# Reading a nanobody interface on RsbR, residue by residue

The target is the RsbT co-antagonist protein RsbR from Acidobacteriaceae, and the binder is a nanobody. Residues are numbered sequentially along each chain as shown, not by an antibody scheme.

Target sequence: MAKEAAPARVMESVATILEAEAESTIAEWLERVQVEPRIVGIPMEDAERSAHLPQLFRDLVSRLRYPLPLGTHALVSRAASEHGEIRQRQGYSAAMLVEESRMLQVSIFQTLQNNLNKVDFSLLLVGVMAIADEVDSQLAQAMTRFVAVSSHHPTDAEGLRIGPAAEGRA

Starting nanobody: EVQLVESGGGLVQAGGSLRLSCAASGSYSNVLFMGWYRQAPGKQRVVVASIMGSGRPLYSNSVKGRFTISRDNAKNTVYLQMNSLKPEDTAVYYCWLDDMTIGEYWGQGTQVTVSS

In silico complex, binder last:
Amino acid sequence: MAKEAAPARVMESVATILEAEAESTIAEWLERVQVEPRIVGIPMEDAERSAHLPQLFRDLVSRLRYPLPLGTHALVSRAASEHGEIRQRQGYSAAMLVEESRMLQVSIFQTLQNNLNKVDFSLLLVGVMAIADEVDSQLAQAMTRFVAVSSHHPTDAEGLRIGPAAEGRA
Amino acid sequence: EVQLVESGGGLVQAGGSLRLSCAASGSYSNVLFMGWYRQAPGKQRVVVASIMGSGRPLYSNSVKGRFTISRDNAKNTVYLQMNSLKPEDTAVYYCWLDDMTIGEYWGQGTQVTVSS
């Protein structure tokens, strides 16, 4: 007889918390990035900064309700890829893209911490691992597109690399 | 399925005001955002303003201080009060809804034209 977890039930208490607290988690993330020195150099208001998050959060909740193996190659997120392209066009560096994703994980785990009394303890570690895998996969997909759009300009149309210092930005 | 119906667009002189409305109907359960995007001719569709399920408004930099978004929960309708309109606000304005369960939905758009 095979000992396998029922996929449809795994992490439901974690998924329910994140779905119910999605708005407060996004709001908390906005507060974090608004004061992050590495990000505030790009002027941007909350509506633009958070535009990618609804779909990424739906993907996260779906991952928790319909789990895939840790480290799966099956994940494809158009929203994560589009986000990477958009951030490149907005003047983010690769480090800034990583940092905002790191802060998203912090906000998500803060939400779990604030709701520990509602988490099925037997699912906590599995939920944390699935969340980390999903968010890191979203970052990897965003970064792949970010790099692809950046390499569109390795010598630019003028035949010279235009560096960030030549842009004269804030 | 969700339907979004915009109204209130039109022609207005610079410095004037318009109020857009968007009524949502159909099956939705966990609305995260409702709001407005706009698209000028030959440009990409960009966010204007949104309102979270809790009522927290979010604005783009180009409209902050001039536009006000609000929501009537009883009618499931979102409003965009546009004051101090400028010619660069000329665009098709699209209502948008993003639900945690069923995803995002778009209205058909309403034209706003601001003459100088």

Nothing here was measured in a laboratory: the structures are computed, and each effect is called from how a structure prediction model rates the interface.

## CDR3 beside R58

The first variant joins S50G in CDR2 to D99N in CDR3. The thing to know about this pair is that it is predicted to weaken the interaction with the target severely. In the starting design, binder S50 only grazes target A47, while the backbone of D99 hydrogen-bonds to target R58. The variant has no reliable predicted pose, so its contacts can't be read. Asparagine lacks aspartate's negative charge, which may matter next to an arginine, but the two mutations aren't separated. The starting design remains the running best.

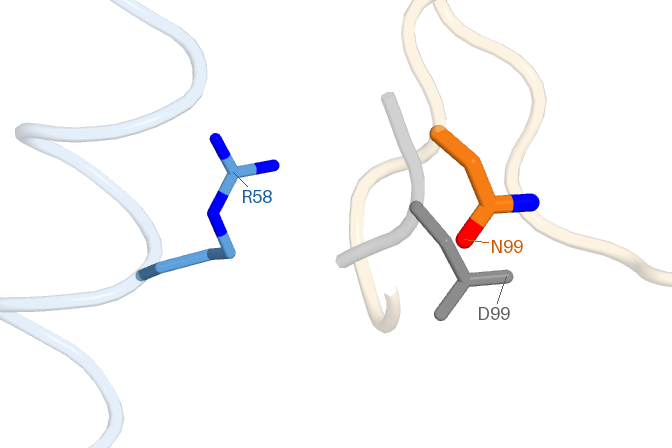
Close-up of D99N near target R58, with the old side chain in gray, the new one in orange and the target in blue. The close-ups each come from a single predicted structure, whose polar contacts are dashed; the text goes by what most predictions agree on, which may be fewer bonds.

M100I changes one CDR3 residue. With it, the overall complex is predicted to be more loosely bound than the running best, by a plain margin. Binder M100 packs against target E19, A22, F57 and R58; I100 keeps all of these but A22. Isoleucine is shorter than methionine, so a likely cost is reach across this patch. The starting design stays in place.

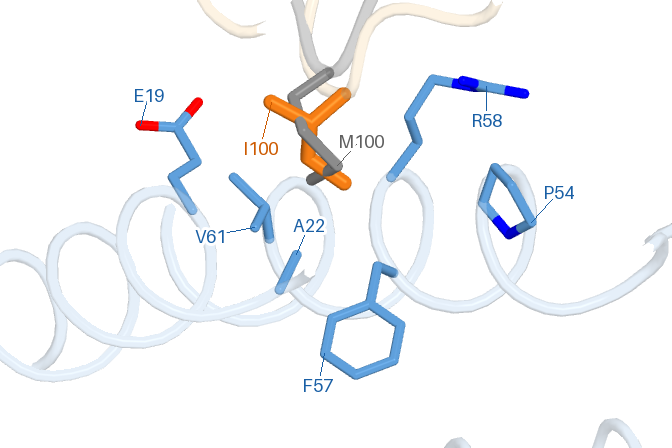
Close-up of M100I with target E19, A22, P54, F57, R58 and V61.

The same position takes an aromatic ring in M100F, combined with E104D, also in CDR3. After these mutations, the binder is expected to show a large loss in affinity relative to the running best. Binder E104 had only a marginal contact with target R58, whereas M100 had broad packing. No trustworthy pose emerges for the variant. The rigid ring may fit poorly where a flexible chain sat, though E104D could share the blame. Neither mutation is kept.

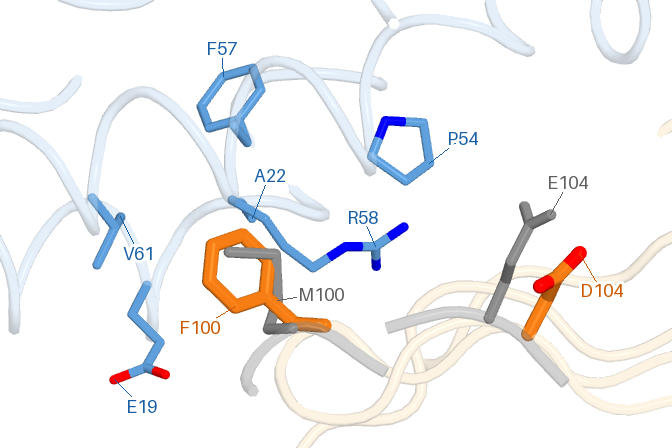
Close-up of M100F and E104D with target E19, A22, P54, F57, R58 and V61.

## CDR1 at the edge and at the center

Y28K swaps an aromatic residue for a positively charged one in CDR1. Carrying it, the binder is predicted to attach to the target less firmly than the running best, a plain drop. Residue 28 has no steady contact with the target before or after, so the contacts don't explain the result. An indirect effect within the nanobody is possible. Y28 stays.

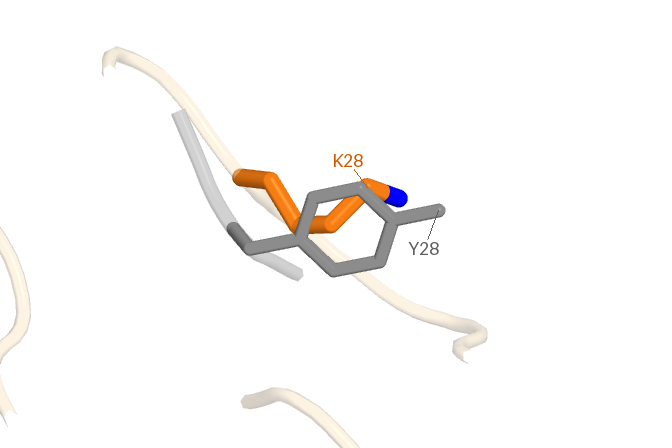
Close-up of Y28K, with no target residue close enough to be drawn.

L32M sits deeper in the interface, also in CDR1. The thing to know about L32M is that it is predicted to weaken the interaction with the target severely. Binder L32 packs on target A22, E23, I26 and P54, a largely greasy surface. Methionine is greasy too, so lost hydrophobicity is not the obvious culprit; its longer, more flexible chain may simply fit less well. The model offers no dependable pose to check this, and L32 stays.

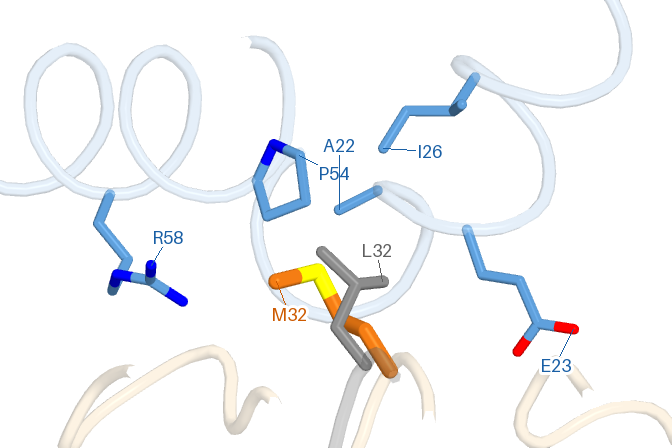
Close-up of L32M with target A22, E23, I26, P54 and R58.

## Charge in CDR2, packing in CDR3

The next variant pairs R56G in CDR2 with G103R in CDR3. With both, the overall complex is predicted to be far more loosely bound than the running best. Binder R56 forms salt bridges with target E31 and D46, and glycine has no side chain to replace them. Binder G103 merely brushes target R58, and an arginine there puts like charges close together. Either change could hurt, and the variant's pose is too uncertain to tell them apart. Both are dropped.

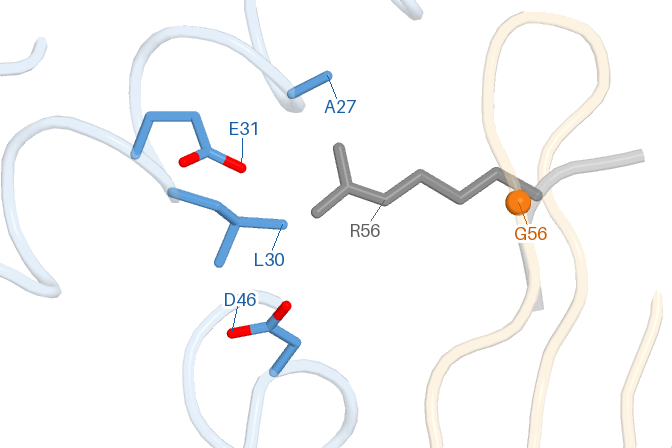
Close-up of R56G, laid onto the earlier design's pose, with target A27, L30, E31 and D46.

M100I returns, this time with I102T, another CDR3 mutation. After the pair, the binder is predicted to show a plain gain in affinity over the running best. I100 now packs on target E19 and A22, giving up the contacts with F57 and R58. Residue 102 has no steady target contact as either isoleucine or threonine. Since M100I alone was predicted to be worse, adding I102T makes the difference in this setting, perhaps by changing how CDR3 sits. Both mutations are carried forward in the new running best.

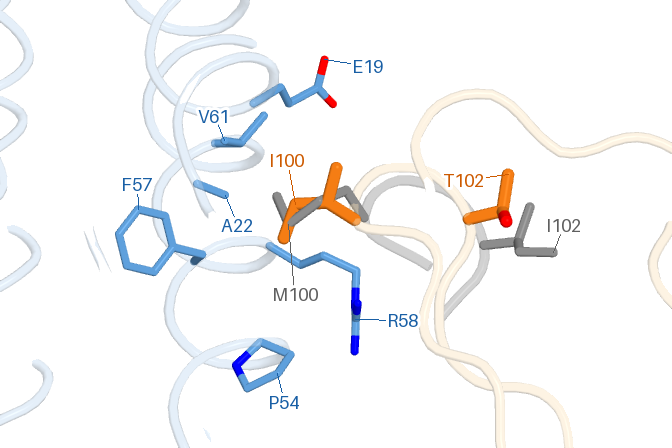
Close-up of M100I and I102T with target E19, A22, P54, F57, R58 and V61.

## CDR2 against E23 and A47

S54K places a long, positively charged side chain in CDR2. Carrying it, the binder is predicted to attach to the target much less firmly than the running best. Binder S54 hydrogen-bonds to target E23 through both its backbone and its side chain. K54 keeps the backbone bond and packs on E23, but the side-chain bond goes, as does I100's packing on A22. Opposite charge does not rescue the variant; lysine's size may disturb a spot that suits small serine. S54 is retained.

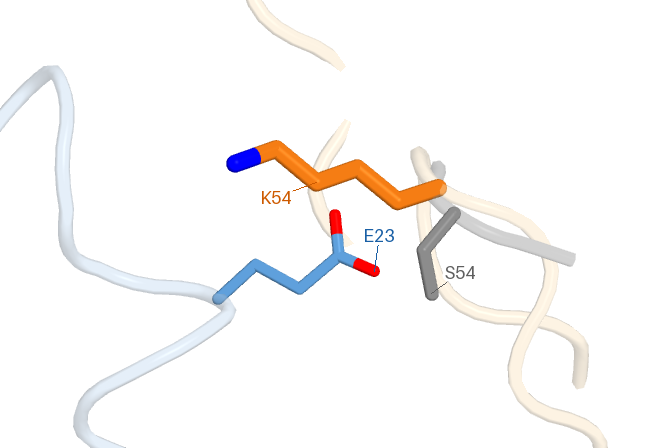
Close-up of S54K with target E23.

Arginine is tried at the same place in S54R, together with F33Y in CDR1. The thing to know about this combination is that it is predicted to weaken the interaction with the target severely. Binder F33 packs on target P54, and tyrosine adds a polar hydroxyl to that ring. S54R again replaces a small side chain with a bulky, positive one. With no confident placement of the variant, the damage can't be assigned to either mutation, and the running best is unchanged.

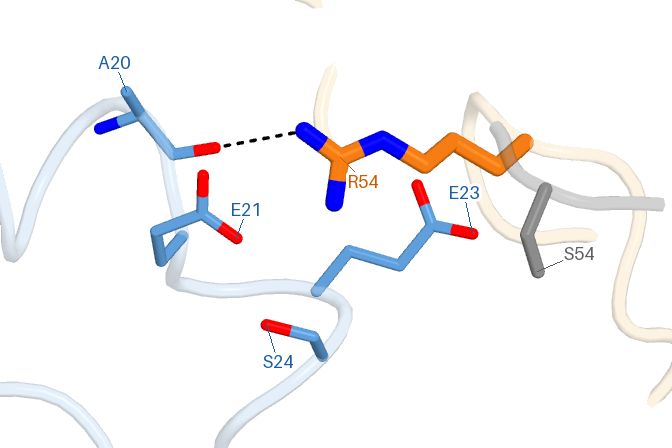
Close-up of S54R with target A20, E21, E23 and S24.

L58I in CDR2 is combined with G103R in CDR3. With these two, the overall complex is predicted to be far more loosely bound than the running best. Binder L58 packs on target D46 and A47. Isoleucine is equally greasy but differently branched, so shape could matter, while G103R again brings positive charge toward R58. The interface is not predicted reliably enough to choose between them. Neither is kept.

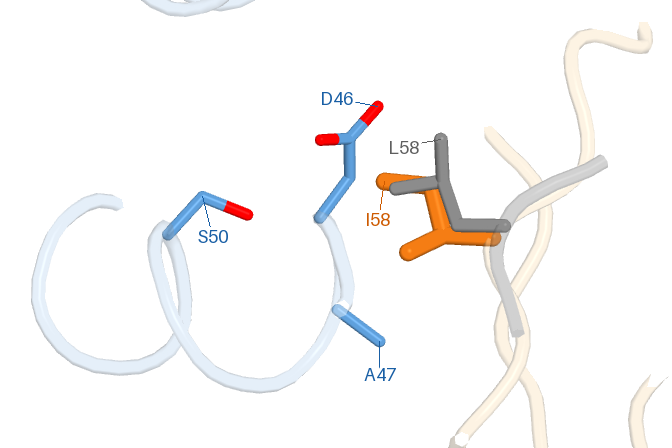
Close-up of L58I with target D46, A47 and S50.

## CDR1 from N30 to M34

N30Y stands alone in CDR1. After N30Y, the binder is predicted to show a large loss in affinity relative to the running best. The side chain of binder N30 hydrogen-bonds to the backbone of target E19. Tyrosine is much larger, and its bulk may be hard to fit where the compact asparagine sat. The model settles on no clear pose, so the fate of the bond is unknown. N30 stays.

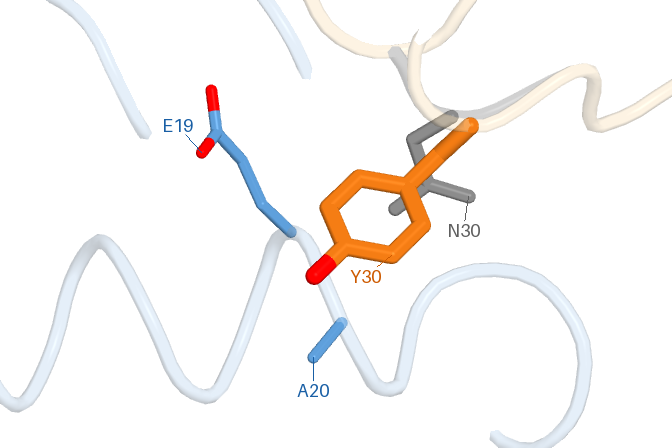
Close-up of N30Y, laid onto the earlier design's pose, with target E19 and A20.

M34W puts a large aromatic residue near the end of CDR1. Carrying M34W, the binder is predicted to attach to the target more firmly than the running best, a plain improvement. Neither M34 nor W34 makes a steady target contact, so direct contacts don't explain the gain. The bulky ring may instead support the loops from within the nanobody. W34 joins I100 and T102 in the new running best.

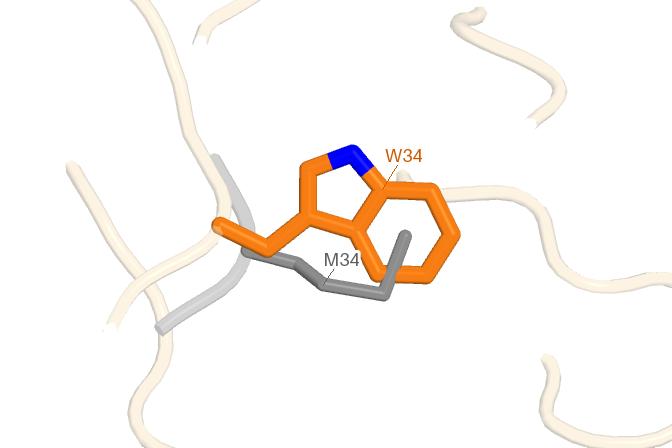
Close-up of M34W, with no target residue close enough to be drawn.

## CDR2 and CDR3 around E19, E23 and A47

S54T in CDR2 comes with I100R in CDR3. The thing to know about the pair is that it is predicted to weaken the interaction with the target severely. On paper the contacts look rich: T54 keeps both hydrogen bonds to target E23 and packs on it, while R100 bonds to the backbone of E19 and A20 and forms a salt bridge with E23. What disappears is I100's packing on A22. Swapping a greasy side chain for a charged one may cost more than the new polar contacts return, but the contacts alone don't settle it. The running best stands.

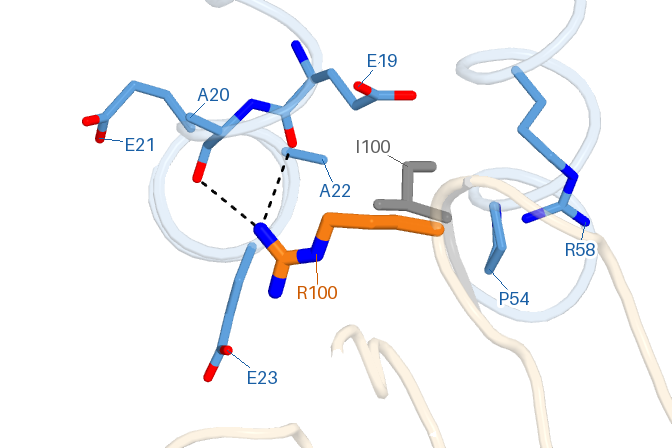
Close-up of I100R with target E19, A20, E21, A22, E23, P54 and R58.

Y59I in CDR2 is joined by T101V in CDR3. With both, the overall complex is predicted to be far more loosely bound than the running best. Binder Y59 shares a backbone-to-backbone hydrogen bond with target A47, and T101 hydrogen-bonds to target E19; both bonds vanish. Valine has no hydroxyl with which to replace threonine's. Nearby, V47 loses its packing on E48 and M52 its packing on I26. The losses fit the outcome but don't divide it between the mutations, and neither is adopted.

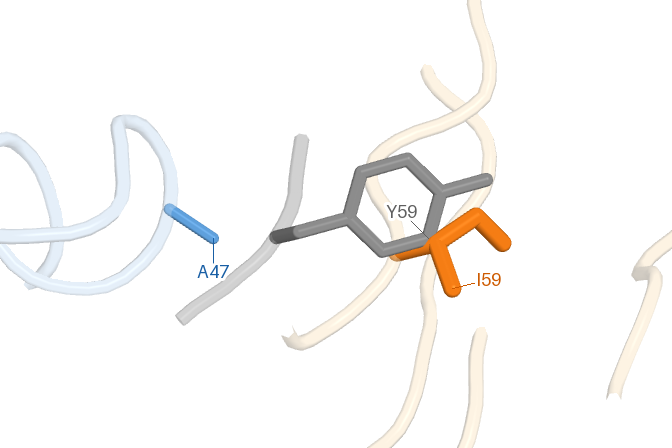
Close-up of Y59I with target A47.

## CDR1 and CDR3 across the helices

S29T in CDR1 accompanies I100M, which restores the original CDR3 methionine. After these mutations, the binder is predicted to show parity in affinity with the running best. Residue 29 has no steady target contact in either form. M100 regains packing on F57 and R58 while keeping E19 and A22, yet the wider contact brings no clear predicted benefit. Two greasy, unbranched or branched side chains may serve about equally here. The running best keeps S29 and I100.

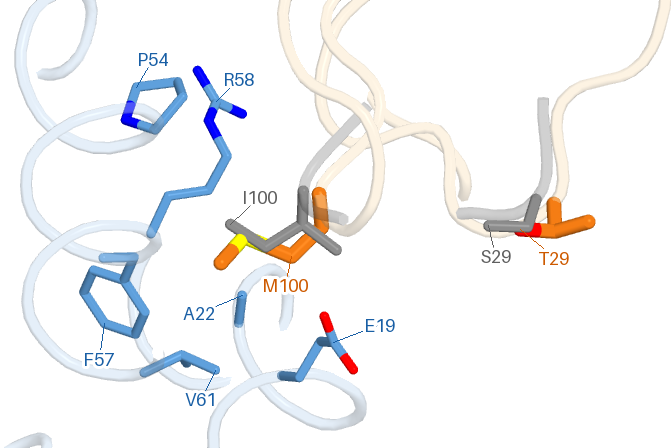
Close-up of I100M and S29T with target E19, A22, P54, F57, R58 and V61.

L32M reappears in CDR1, now with D98V in CDR3. Carrying both, the binder is predicted to attach to the target much less firmly than the running best. M32 holds on to P54 and gains F57, but loses A22, E23 and I26. V98 still packs on P54 and touches R58, but cannot replace aspartate's salt bridge with R58. L32M alone was already predicted to be very harmful, so D98V's own share remains unknown. Neither is carried forward.

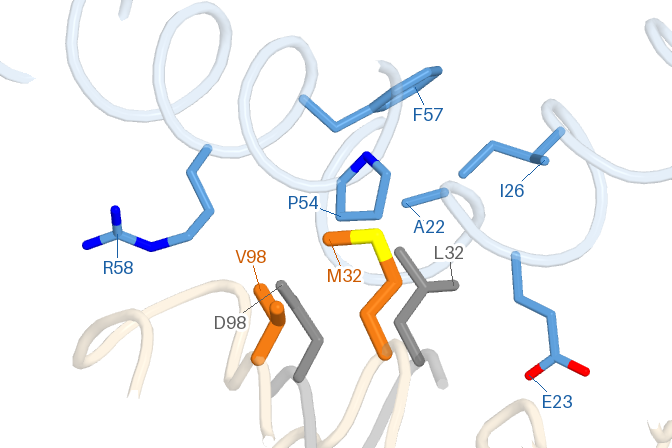
Close-up of L32M and D98V with target A22, E23, I26, P54, F57 and R58.

## The complete design

The overall best is the starting nanobody with M34W, M100I and I102T, and it is predicted to bind far better than the start.

Final nanobody: EVQLVESGGGLVQAGGSLRLSCAASGSYSNVLFWGWYRQAPGKQRVVVASIMGSGRPLYSNSVKGRFTISRDNAKNTVYLQMNSLKPEDTAVYYCWLDDITTGEYWGQGTQVTVSS

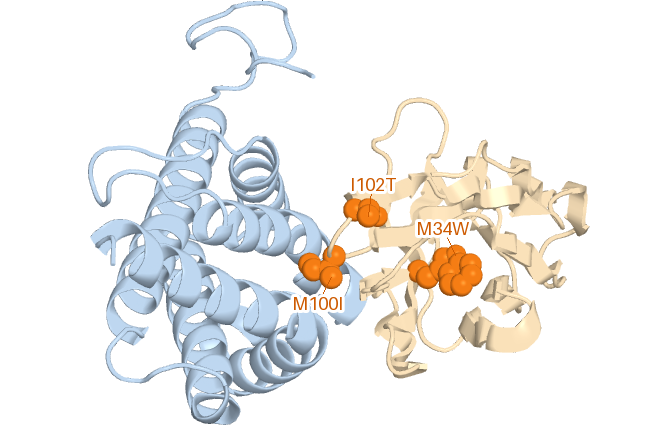
The whole final complex, with the target in pale blue, the binder in pale orange and the side chains that differ from the start shown as orange spheres.

## What this target wants from a binder

The predictions favor a greasy center framed by polar and charged contacts. Leucine suits position 32, against A22, E23, I26 and P54; even methionine is predicted to be costly. Position 100 favors a flexible or branched greasy side chain: methionine and isoleucine come out about level in the later design, while phenylalanine and arginine appear only in poor combinations. F33 and L58 also supply packing, though their replacements were never tested alone.

Around that center, position 54 favors small serine beside E23, and lysine is a poor substitute despite its charge. Asparagine is favored over tyrosine at position 30. R56 answers the acidic E31 and D46, and D98 answers the basic R58, so keeping those charges is sensible, if not proven by an isolated mutation. The same caution covers T101, with its bond to E19, and G103, where arginine appears only in losing pairs.

Finally, residues that never touch the target still deserve attention. W34 is predicted to help, T102 helps alongside I100, and K28 hurts, all without a steady contact to explain why.